Researcher: The target is a bacterial 2,3-diphosphoglycerate-dependent phosphoglycerate mutase, and the binder is a 94-residue helical minibinder.

Target sequence: MVGERQIILWRHGRTSWNAERRFQGQSDIELDDEGRAQAERAAELLAYLEPDRIIASDLARAWATAQALSVRTGVHVRADARLRETFAGEWEGLSRAELLERHGDEVARWASDSAARPGGGETRIEVADRVVAAITDGLEELAESETLVVATHGGAARAGIGALLELPPEQWACLGVLSNCAWSILSENSTGFGPAWRLQEYNAGSLPTPALADDR

Starting binder: SISDEYLYALVNEFLSDFLPLVSGLLDSNEEKAAKIIKRFHKGLGIELSDDEVQVIIKILKKLEKEGEVSEEDFEQLKSMERFLKAVLKYDIIF

In silico complex, binder last:
Amino acid sequence: MVGERQIILWRHGRTSWNAERRFQGQSDIELDDEGRAQAERAAELLAYLEPDRIIASDLARAWATAQALSVRTGVHVRADARLRETFAGEWEGLSRAELLERHGDEVARWASDSAARPGGGETRIEVADRVVAAITDGLEELAESETLVVATHGGAARAGIGALLELPPEQWACLGVLSNCAWSILSENSTGFGPAWRLQEYNAGSLPTPALADDR
Amino acid sequence: SISDEYLYALVNEFLSDFLPLVSGLLDSNEEKAAKIIKRFHKGLGIELSDDEVQVIIKILKKLEKEGEVSEEDFEQLKSMERFLKAVLKYDIIF
């Protein structure tokens, strides 16, 4: 497929709230030591793909992840707040258990309704719209066969991928949440048949491991 | 087709995430712990029986002391279809 551009959606490395299984949203939690190590390993692999442009969420964890790739490649990172994770209002800082115990009905609705607002925050559709807008701007004047890396978050990446694949929002749950520092690759579909983007790789850069101490 | 090793990790994650909600109640107020356990699973769309809740309480008491689910308790949990659905749904939702 000649002249296809690529989008790499890359989830940030681990934070203490990932380790504690707390909903982060737009709370500005930094990478922990393992998250920084993850970012370095992922950046080493992603550098082989010779990225031409890097955009990143301006939240510390995503920006720091993208910087690991920038240092290796010499490609500057452009921050874009539209790549942030879901704003989740009252849910931010709560563990999964606290969410289910205190807000179980809302969690159930959020799991099955694209119009639900976690913690009074953003819907999945609103997240997808702003993520796609940021990616569209990041692709502007990107040449054929060139690669855009998008450093973002689990919910934002899933919503962005679902929208780019033109899946209806109620079907986005078929996409798993990316592992910390894992990525997905979409290639431009120039055939004129089907959606504008095709999924080539999903959750790449993670190795199957026994899930003993892994926080994902 | 999920390996036992992977499922074991999911079960430990699920119970360890949940344990703080009932810590301190497991020995002093089992009735309240049971209500919290039921409410937590109901948030995942799972209605546990009283017998299932009692098994979970017993295992949580041991988990609190030992830090992980024993092999014998894991085998028992694997036979509890509704509990396993909750574990898998929890992993999918979050």
């Amino acid at each position: 497929m000649v002249g296809e551009r690529q989008i790499i959606l890359w989830r940030h490395g681990r934070t203490s709230w990932n380790a504690e299984r707390r909903f982060q949203g737009q709370s500005d939690i930094e990478l922990d030591d393992e998250g920084r190590a993850q970012a370095e390993r992922a950046a080493e692999l992603l550098a082989y793909l010779e990225p031409d442009r890097i955009i990143a969420s301006d939240l510390a964890r995503a920006w720091a992840t993208a910087q690991a790739l920038s240092v290796r490649t010499g490609v500057h990172v452009r921050a874009d707040a539209r790549l942030r994770e879901t704003f989740a209002g009252e849910w931010e800082g709560l563990s999964r258990a606290e969410l289910l115990e205190r807000h179980g009905d809302e969690v159930a609705r959020w799991a099955s309704d694209s119009a639900a607002r976690p913690g009074g925050g953003e819907t999945r559709i609103e997240v997808a719209d702003r993520v796609v807008a940021a990616i569209t701007d990041g692709l502007e004047e990107l040449a054929e066969s060139e690669t855009l890396v998008v450093a973002t978050h689990g919910g934002a990446a899933r919503a962005g991928i679902g929208a780019l694949l033109e899946l209806p929002p109620e079907q986005w749950a078929c996409l798993g949440v990316l592992s910390n520092c894992a990525w997905s690759i979409l290639s431009e579909n120039s055939t004129g048949f089907g959606p504008a983007w095709r999924l080539q790789e999903y959750n790449a850069g993670s190795l199957p491991t026994p899930a003993l101490a892994d926080d994902r | 087709s999920i390996s036992d090793e992977y499922l074991y990790a999911l079960v430990n994650e699920f119970l360890s995430d949940f344990l703080p909600l009932v810590s301190g109640l497991l020995d002093s107020n089992e009735e309240k712990a049971a209500k919290i356990i039921k409410r937590f699973h109901k948030g995942l769309g799972i209605e546990l029986s009283d017998d299932e809740v009692q098994v979970i309480i017993k295992i949580l008491k041991k988990l609190e002391k030992e830090g992980e689910v024993s092999e014998e308790d894991f085998e028992q949990l694997k036979s509890m279809e509704r509990f396993l659905k909750a574990v898998l749904k929890y992993d999918i939702i979050f």

Where is the site?

Modeller: Mainly on a helical stretch of the target, from Arg96 to Ala111, with Arg21 and Val177 in nearby loops. Every structure and outcome here is computed rather than measured. Each design makes substitutions in the reference, the best binder so far, and is compared with it.

Researcher: Is the design with Glu5 to Leu, Glu13 to Trp and Leu44 to Trp a stronger binder?

Modeller: No, it's predicted to be weaker. These positions lie in the binder's first two helices, but neither this design nor the start docks reliably, so contacts can't explain it.

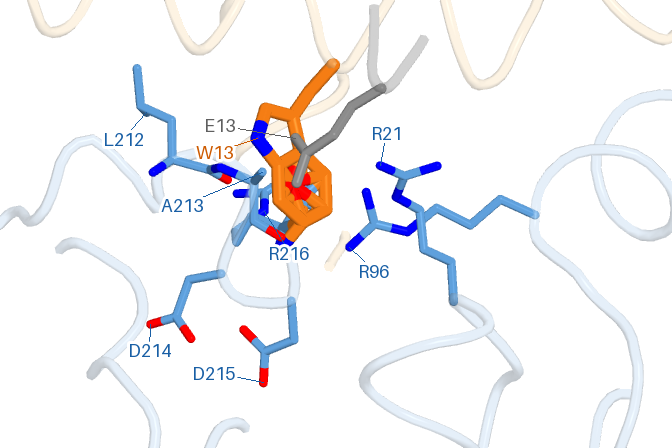
Glu13 to Trp, with the old side chain gray, the new one orange, and target residues including Arg21 and Arg96 blue. Here and below, any dashes link polar atoms that lie close in one sampled model; the discussion ignores those that don't recur across predictions.

Researcher: Any binding benefit from Tyr8 to Lys, Phe40 to Tyr and Leu44 to Gln?

Modeller: None, the combination is a predicted liability. With these changes to helices 1 and 2, the binder's placement stays uncertain, and no single substitution can be blamed.

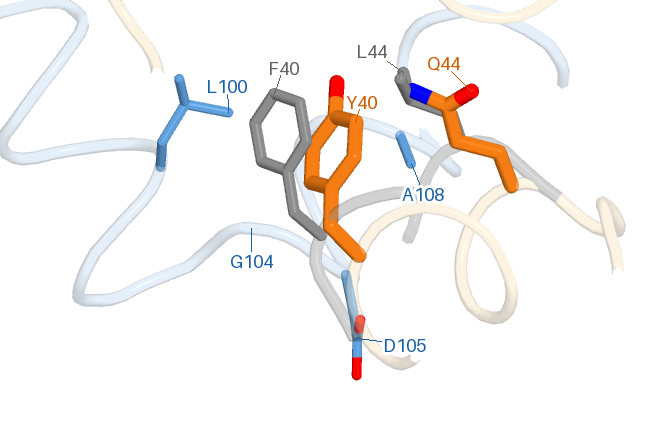
Phe40 to Tyr and Leu44 to Gln near target Leu100 and Gly104, with the old binder laid onto the new pose.

Researcher: Would Tyr6 to Trp tighten or loosen the grip?

Modeller: Neither, the prediction suggests. It enlarges an aromatic side chain on helix 1, still without a trustworthy binding arrangement.

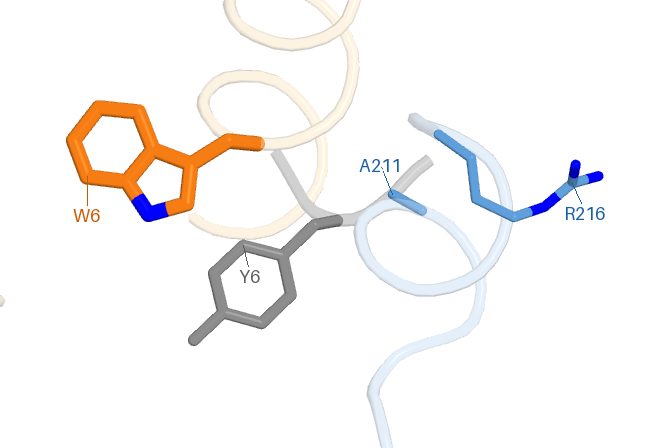
Tyr6 to Trp with target Ala211 and Arg216.

Researcher: Is Phe94 to Tyr better, worse or a tie?

Modeller: Worse, as modelled. The binder's terminal loop residue gains a hydroxyl, but there are no dependable contacts to interpret. The start remains the reference.

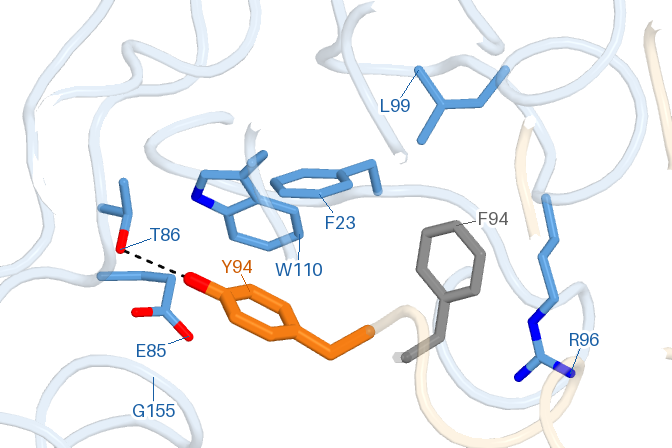
Phe94 to Tyr among target Phe23, Arg96, Leu99 and Trp110.

Researcher: What's the verdict on Phe40 to Ile?

Modeller: Favourable: predicted binding improves greatly. The binder now has a credible placement, with Ile40 on helix 2 resting against target Leu100 and Glu101. A compact, branched side chain probably lets the helices meet where a ring fits poorly. This becomes the reference.

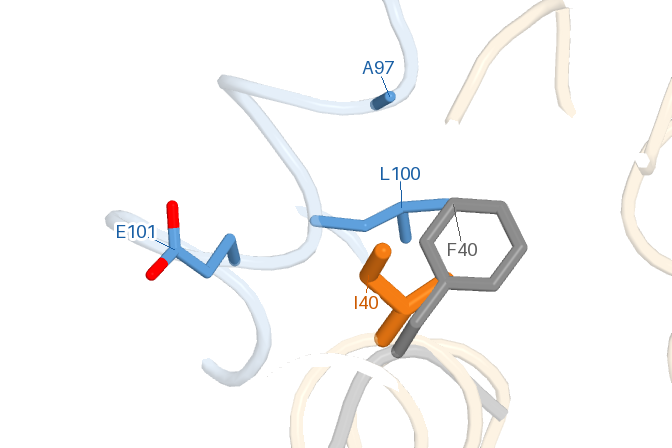
Phe40 to Ile beside target Ala97, Leu100 and Glu101.

Researcher: Does Leu21 to Lys make a stronger binder?

Modeller: No, a far weaker one is predicted. Leu21 on helix 1 sits against target Ala97 and Glu98. Lysine instead forms a salt bridge with target Glu101, but approaches the like charge of target Arg102. Binder Ile40 also loses target Glu101, and binder Phe94 loses target Trp110. The new ion pair apparently can't repay the repulsion and lost packing.

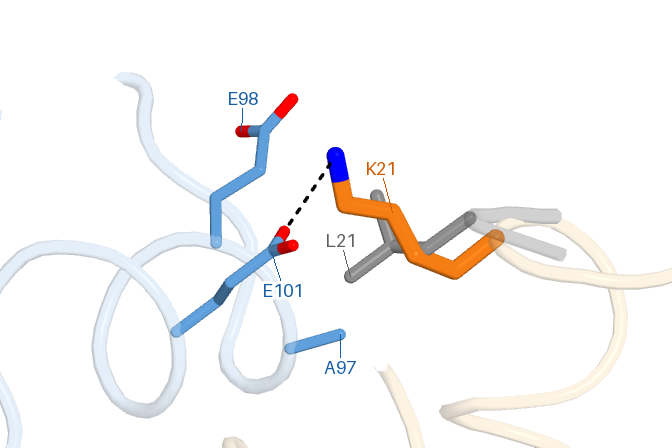
Leu21 to Lys beside target Ala97, Glu98 and Glu101.

Researcher: Is there any benefit from Arg39 to Phe?

Modeller: None, it's a large predicted liability. Arg39 on helix 2 both lies against target Glu101 and pairs with its charge. Phenylalanine keeps the touch but can't make the salt bridge, which likely explains the loss. Binder Leu21 also shifts from target Glu98 to Glu101.

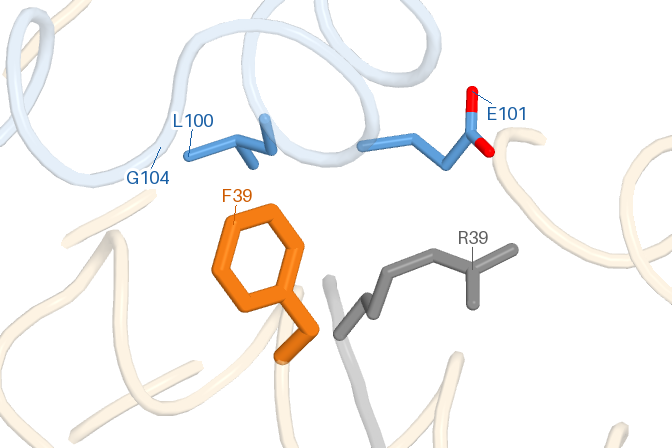
Arg39 to Phe with target Leu100, Glu101 and Gly104.

Researcher: Would Ile40 to Arg tighten or loosen the hold?

Modeller: Loosen it greatly, by the prediction. Packing against target Leu100 and Glu101 gives way to an uncertain placement. A long, charged side chain seems ill suited here, even with a glutamate nearby.

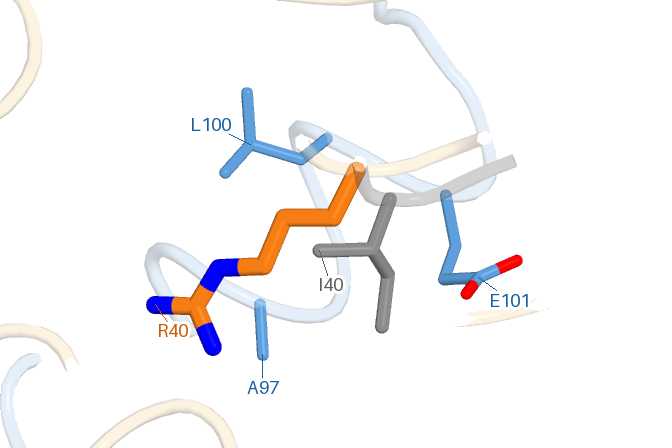
Ile40 to Arg with target Ala97, Leu100 and Glu101.

Researcher: How would you tag Phe94 to Met: better, worse or tie?

Modeller: A predicted tie. Phe94 contacts target Arg96, Leu100, Val107 and Trp110, while methionine reaches target Phe23, Leu99 and Trp110. Binder Tyr90 and Asp91 gain hydrogen bonds to the target, and binder Ile93 meets target Val107. A flexible hydrophobic side chain seemingly finds an equivalent fit. The reference keeps Phe94.

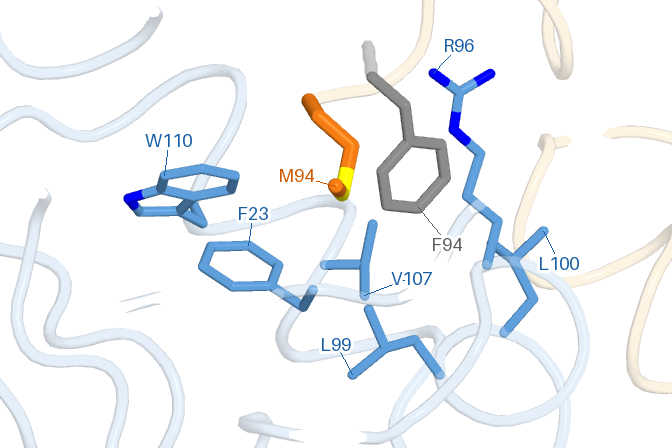
Phe94 to Met among target Phe23, Leu99, Leu100 and Trp110.

Researcher: And the verdict on Phe94 to His?

Modeller: Unfavourable, with much weaker predicted binding. Histidine gives up phenylalanine's partners for target Val177, and binder Ile93 moves from target Ala111 to Arg96 and Leu100. The smaller ring is probably too polar for this largely hydrophobic patch.

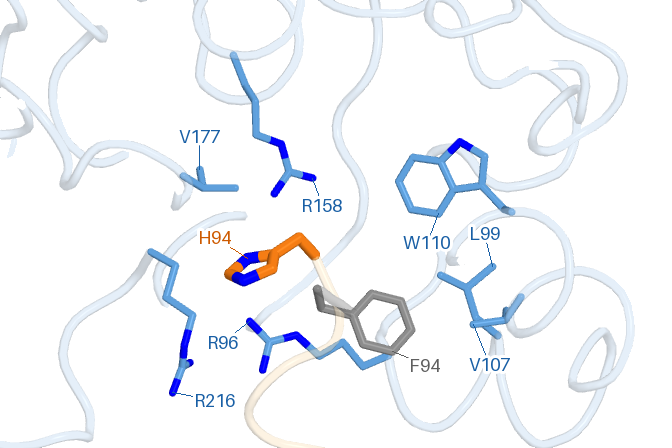
Phe94 to His with target Arg96, Trp110 and Val177.

Researcher: Is the Phe18 to Leu design a stronger binder?

Modeller: Yes, it's predicted to be stronger. Either side chain on helix 1 only grazes target Ala97. However, binder Leu21 now reaches target Glu101, and binder Tyr90 gains a hydrogen bond to the backbone of target Ala97. The benefit may be indirect, with less bulk letting the binder settle. Leu18 joins Ile40 in the reference.

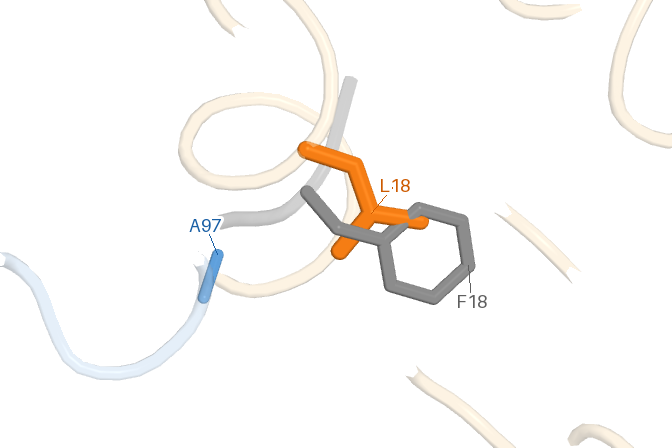
Phe18 to Leu beside target Ala97.

Researcher: Any gain from Ile40 to Phe, Gly43 to Glu and Ile93 to Val?

Modeller: None, predicted binding is far worse, and the placement becomes unreliable. In the reference, Ile40 meets target Leu100 and Glu101, Gly43 skims target Leu100 and Gly104, and Ile93 on helix 5 touches target Ala111. Restoring Phe40 is a plausible cause, given the start, but the others could contribute.

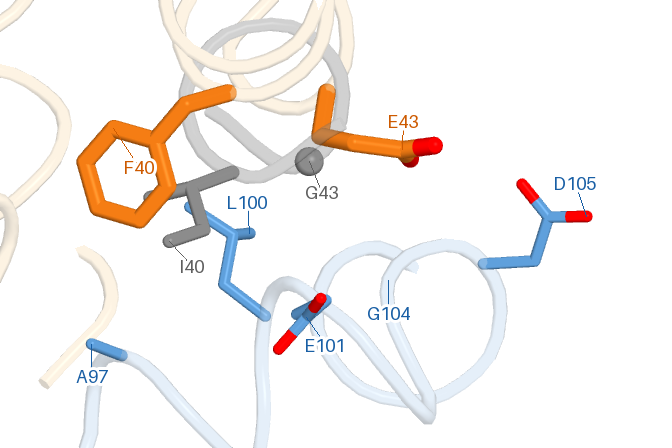
Ile40 to Phe and Gly43 to Glu near target Leu100, Glu101 and Gly104.

Researcher: Does Ile40 to Tyr tighten or loosen the grip?

Modeller: It loosens the modelled grip sharply. Tyrosine keeps target Leu100 but trades Glu101 for Ala97. Binder Leu21 loses target Glu98, and binder Tyr90 loses its hydrogen bonds to target Arg96 and Ala97. A ring here appears to disturb the wider interface.

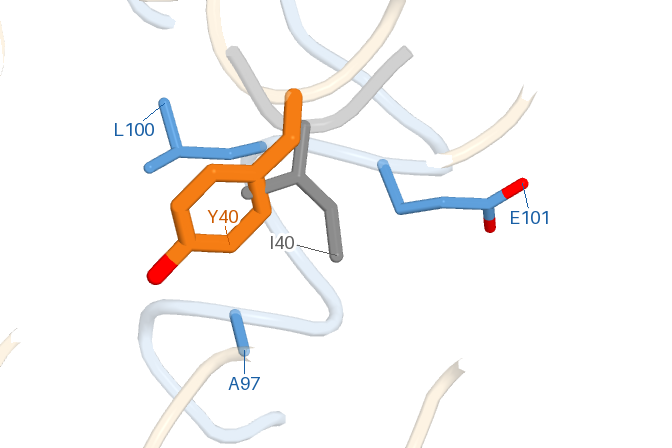
Ile40 to Tyr beside target Ala97, Leu100 and Glu101.

Researcher: Better, worse or tie for Ala9 to Trp, Tyr90 to Lys and Phe94 to Tyr?

Modeller: Far worse in the prediction, with no convincing docking. Ala9 has no consistent partner in the reference, but Tyr90 on helix 5 adds packing against target Arg96 and Leu100 to its hydrogen bonds, and Phe94 occupies the hydrophobic patch. Altering both aromatics may remove an anchor, though the three effects can't be separated.

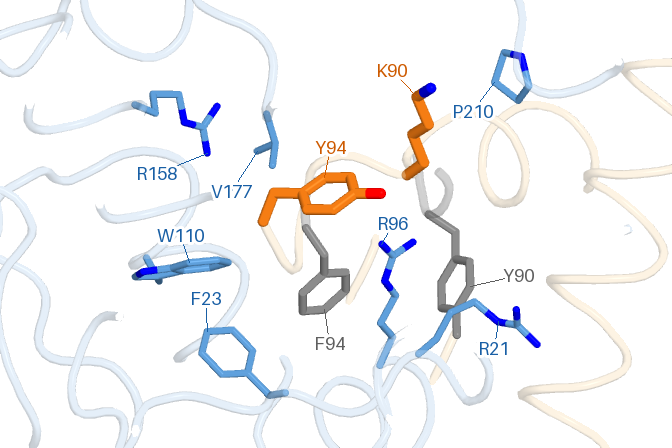
Phe94 to Tyr and Tyr90 to Lys near target Phe23, Arg96 and Trp110, with the variant laid onto the earlier pose.

Researcher: What's the verdict on Tyr6 to Phe, Leu21 to Met and Leu44 to Phe?

Modeller: Unfavourable: computed binding is far weaker, and the placement is doubtful. Beforehand, Tyr6 touches target Pro210, Leu21 covers target Ala97, Glu98 and Glu101, and Leu44 meets target Leu100. All the replacements are hydrophobic, so shape may matter, but no culprit is isolated.

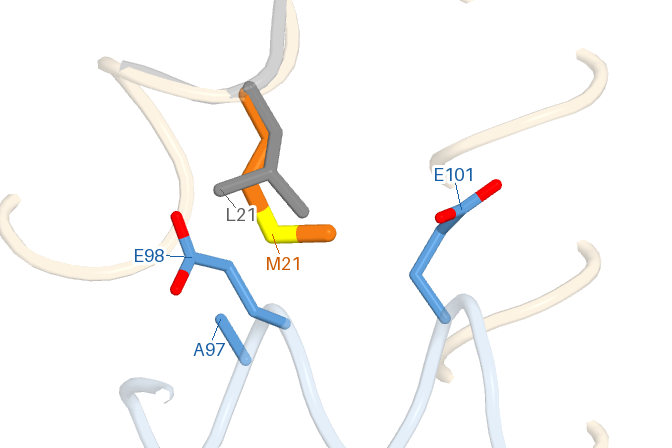
Leu21 to Met near target Ala97, Glu98 and Glu101, with the variant laid onto the earlier pose.

Researcher: Does Glu13 to Ile give a stronger binder?

Modeller: Yes, stronger as predicted. Glu13 on helix 1 lies against target Arg21 and forms a salt bridge with it. Isoleucine keeps only the packing, while the backbone of binder Asp91 gains a hydrogen bond to target Arg96. Arginine's long side chain offers nonpolar surface, which may be worth more here than the charge pair. Ile13 is carried forward.

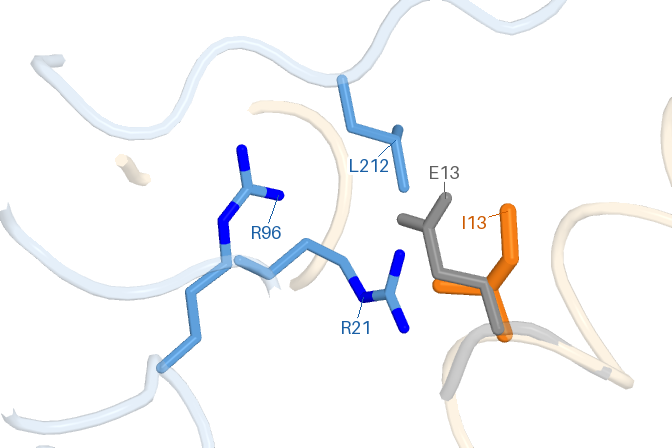
Glu13 to Ile with target Arg21, Arg96 and Leu212.

Researcher: Any benefit from Tyr6 to Leu, Ile13 to Trp and Ile92 to Glu?

Modeller: None, it's a large predicted setback. Position 13 leaves target Arg21 for Leu212, which binder Leu6 now brushes, and position 92 loses its faint touch on target Arg216. The hydrogen bonds from binder Tyr90 and Asp91 disappear. Tryptophan's bulk may shift the binder, but it isn't tested alone.

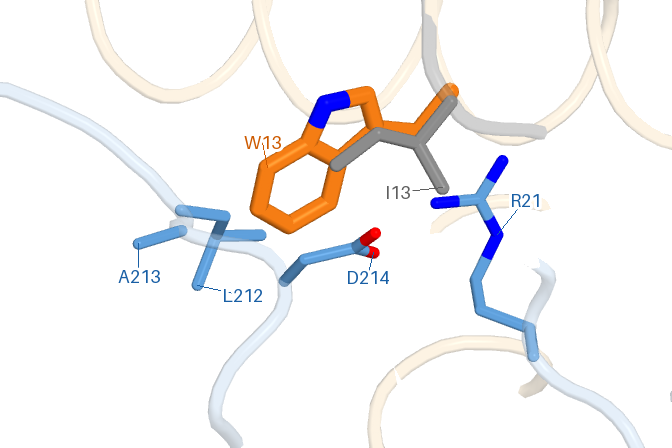
Ile13 to Trp with target Arg21 and Leu212.

Researcher: Would Glu5 to Tyr, Leu18 to Ile and Ile40 to Val tighten or loosen the grip?

Modeller: Tighten it, according to the prediction, so all three are kept. Position 5 still has no steady partner, position 18 still grazes target Ala97, and Val40 retains target Leu100 and Glu101. These contacts don't explain the gain or single out a substitution.

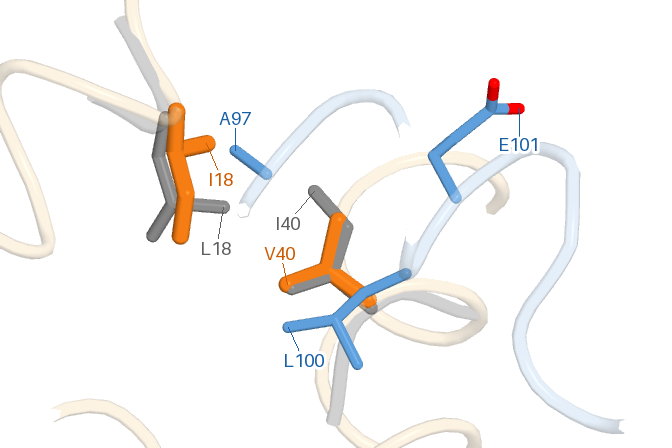
Ile40 to Val and Leu18 to Ile near target Ala97, Leu100 and Glu101.

Researcher: Which design is best overall?

Modeller: That one, which differs from the start by Glu5 to Tyr, Glu13 to Ile, Phe18 to Ile and Phe40 to Val. Its predicted binding is far better, and its interface is modelled with confidence.

Final binder: SISDYYLYALVNIFLSDILPLVSGLLDSNEEKAAKIIKRVHKGLGIELSDDEVQVIIKILKKLEKEGEVSEEDFEQLKSMERFLKAVLKYDIIF

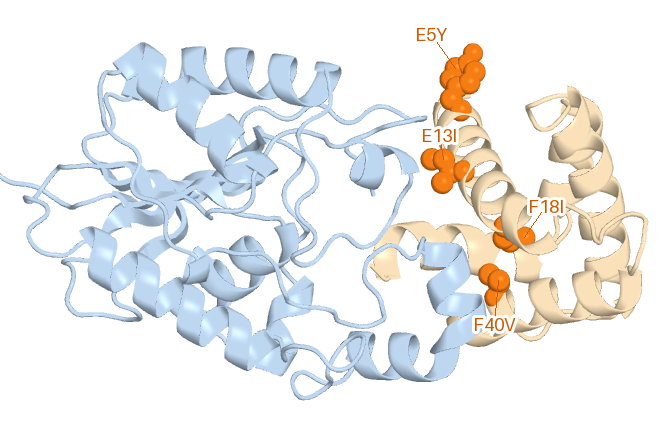
The final complex, with the target pale blue, the binder pale orange and side chains that differ from the start as orange spheres.

Researcher: So what does this target want from a binder?

Modeller: The predictions favour close packing along the target helix bearing Ala97, Leu100 and Glu101. Binder position 40 does best with compact, branched isoleucine or valine, supported by Leu21, Ile36 and Leu44. An aliphatic residue is also preferred to phenylalanine at binder position 18.

At the binder's tail, they favour Tyr90 packing and hydrogen bonding around target Arg96 and Ala97, and phenylalanine or methionine at position 94 against target Trp110. Charge appears useful where binder Arg39 pairs with target Glu101. Target Arg21 takes nonpolar contact from binder Ile13, while binder Asp17 supplies a salt bridge.

They argue against aromatic rings or arginine at binder position 40, lysine at 21, giving up the salt bridge at 39, and polar rings at 94.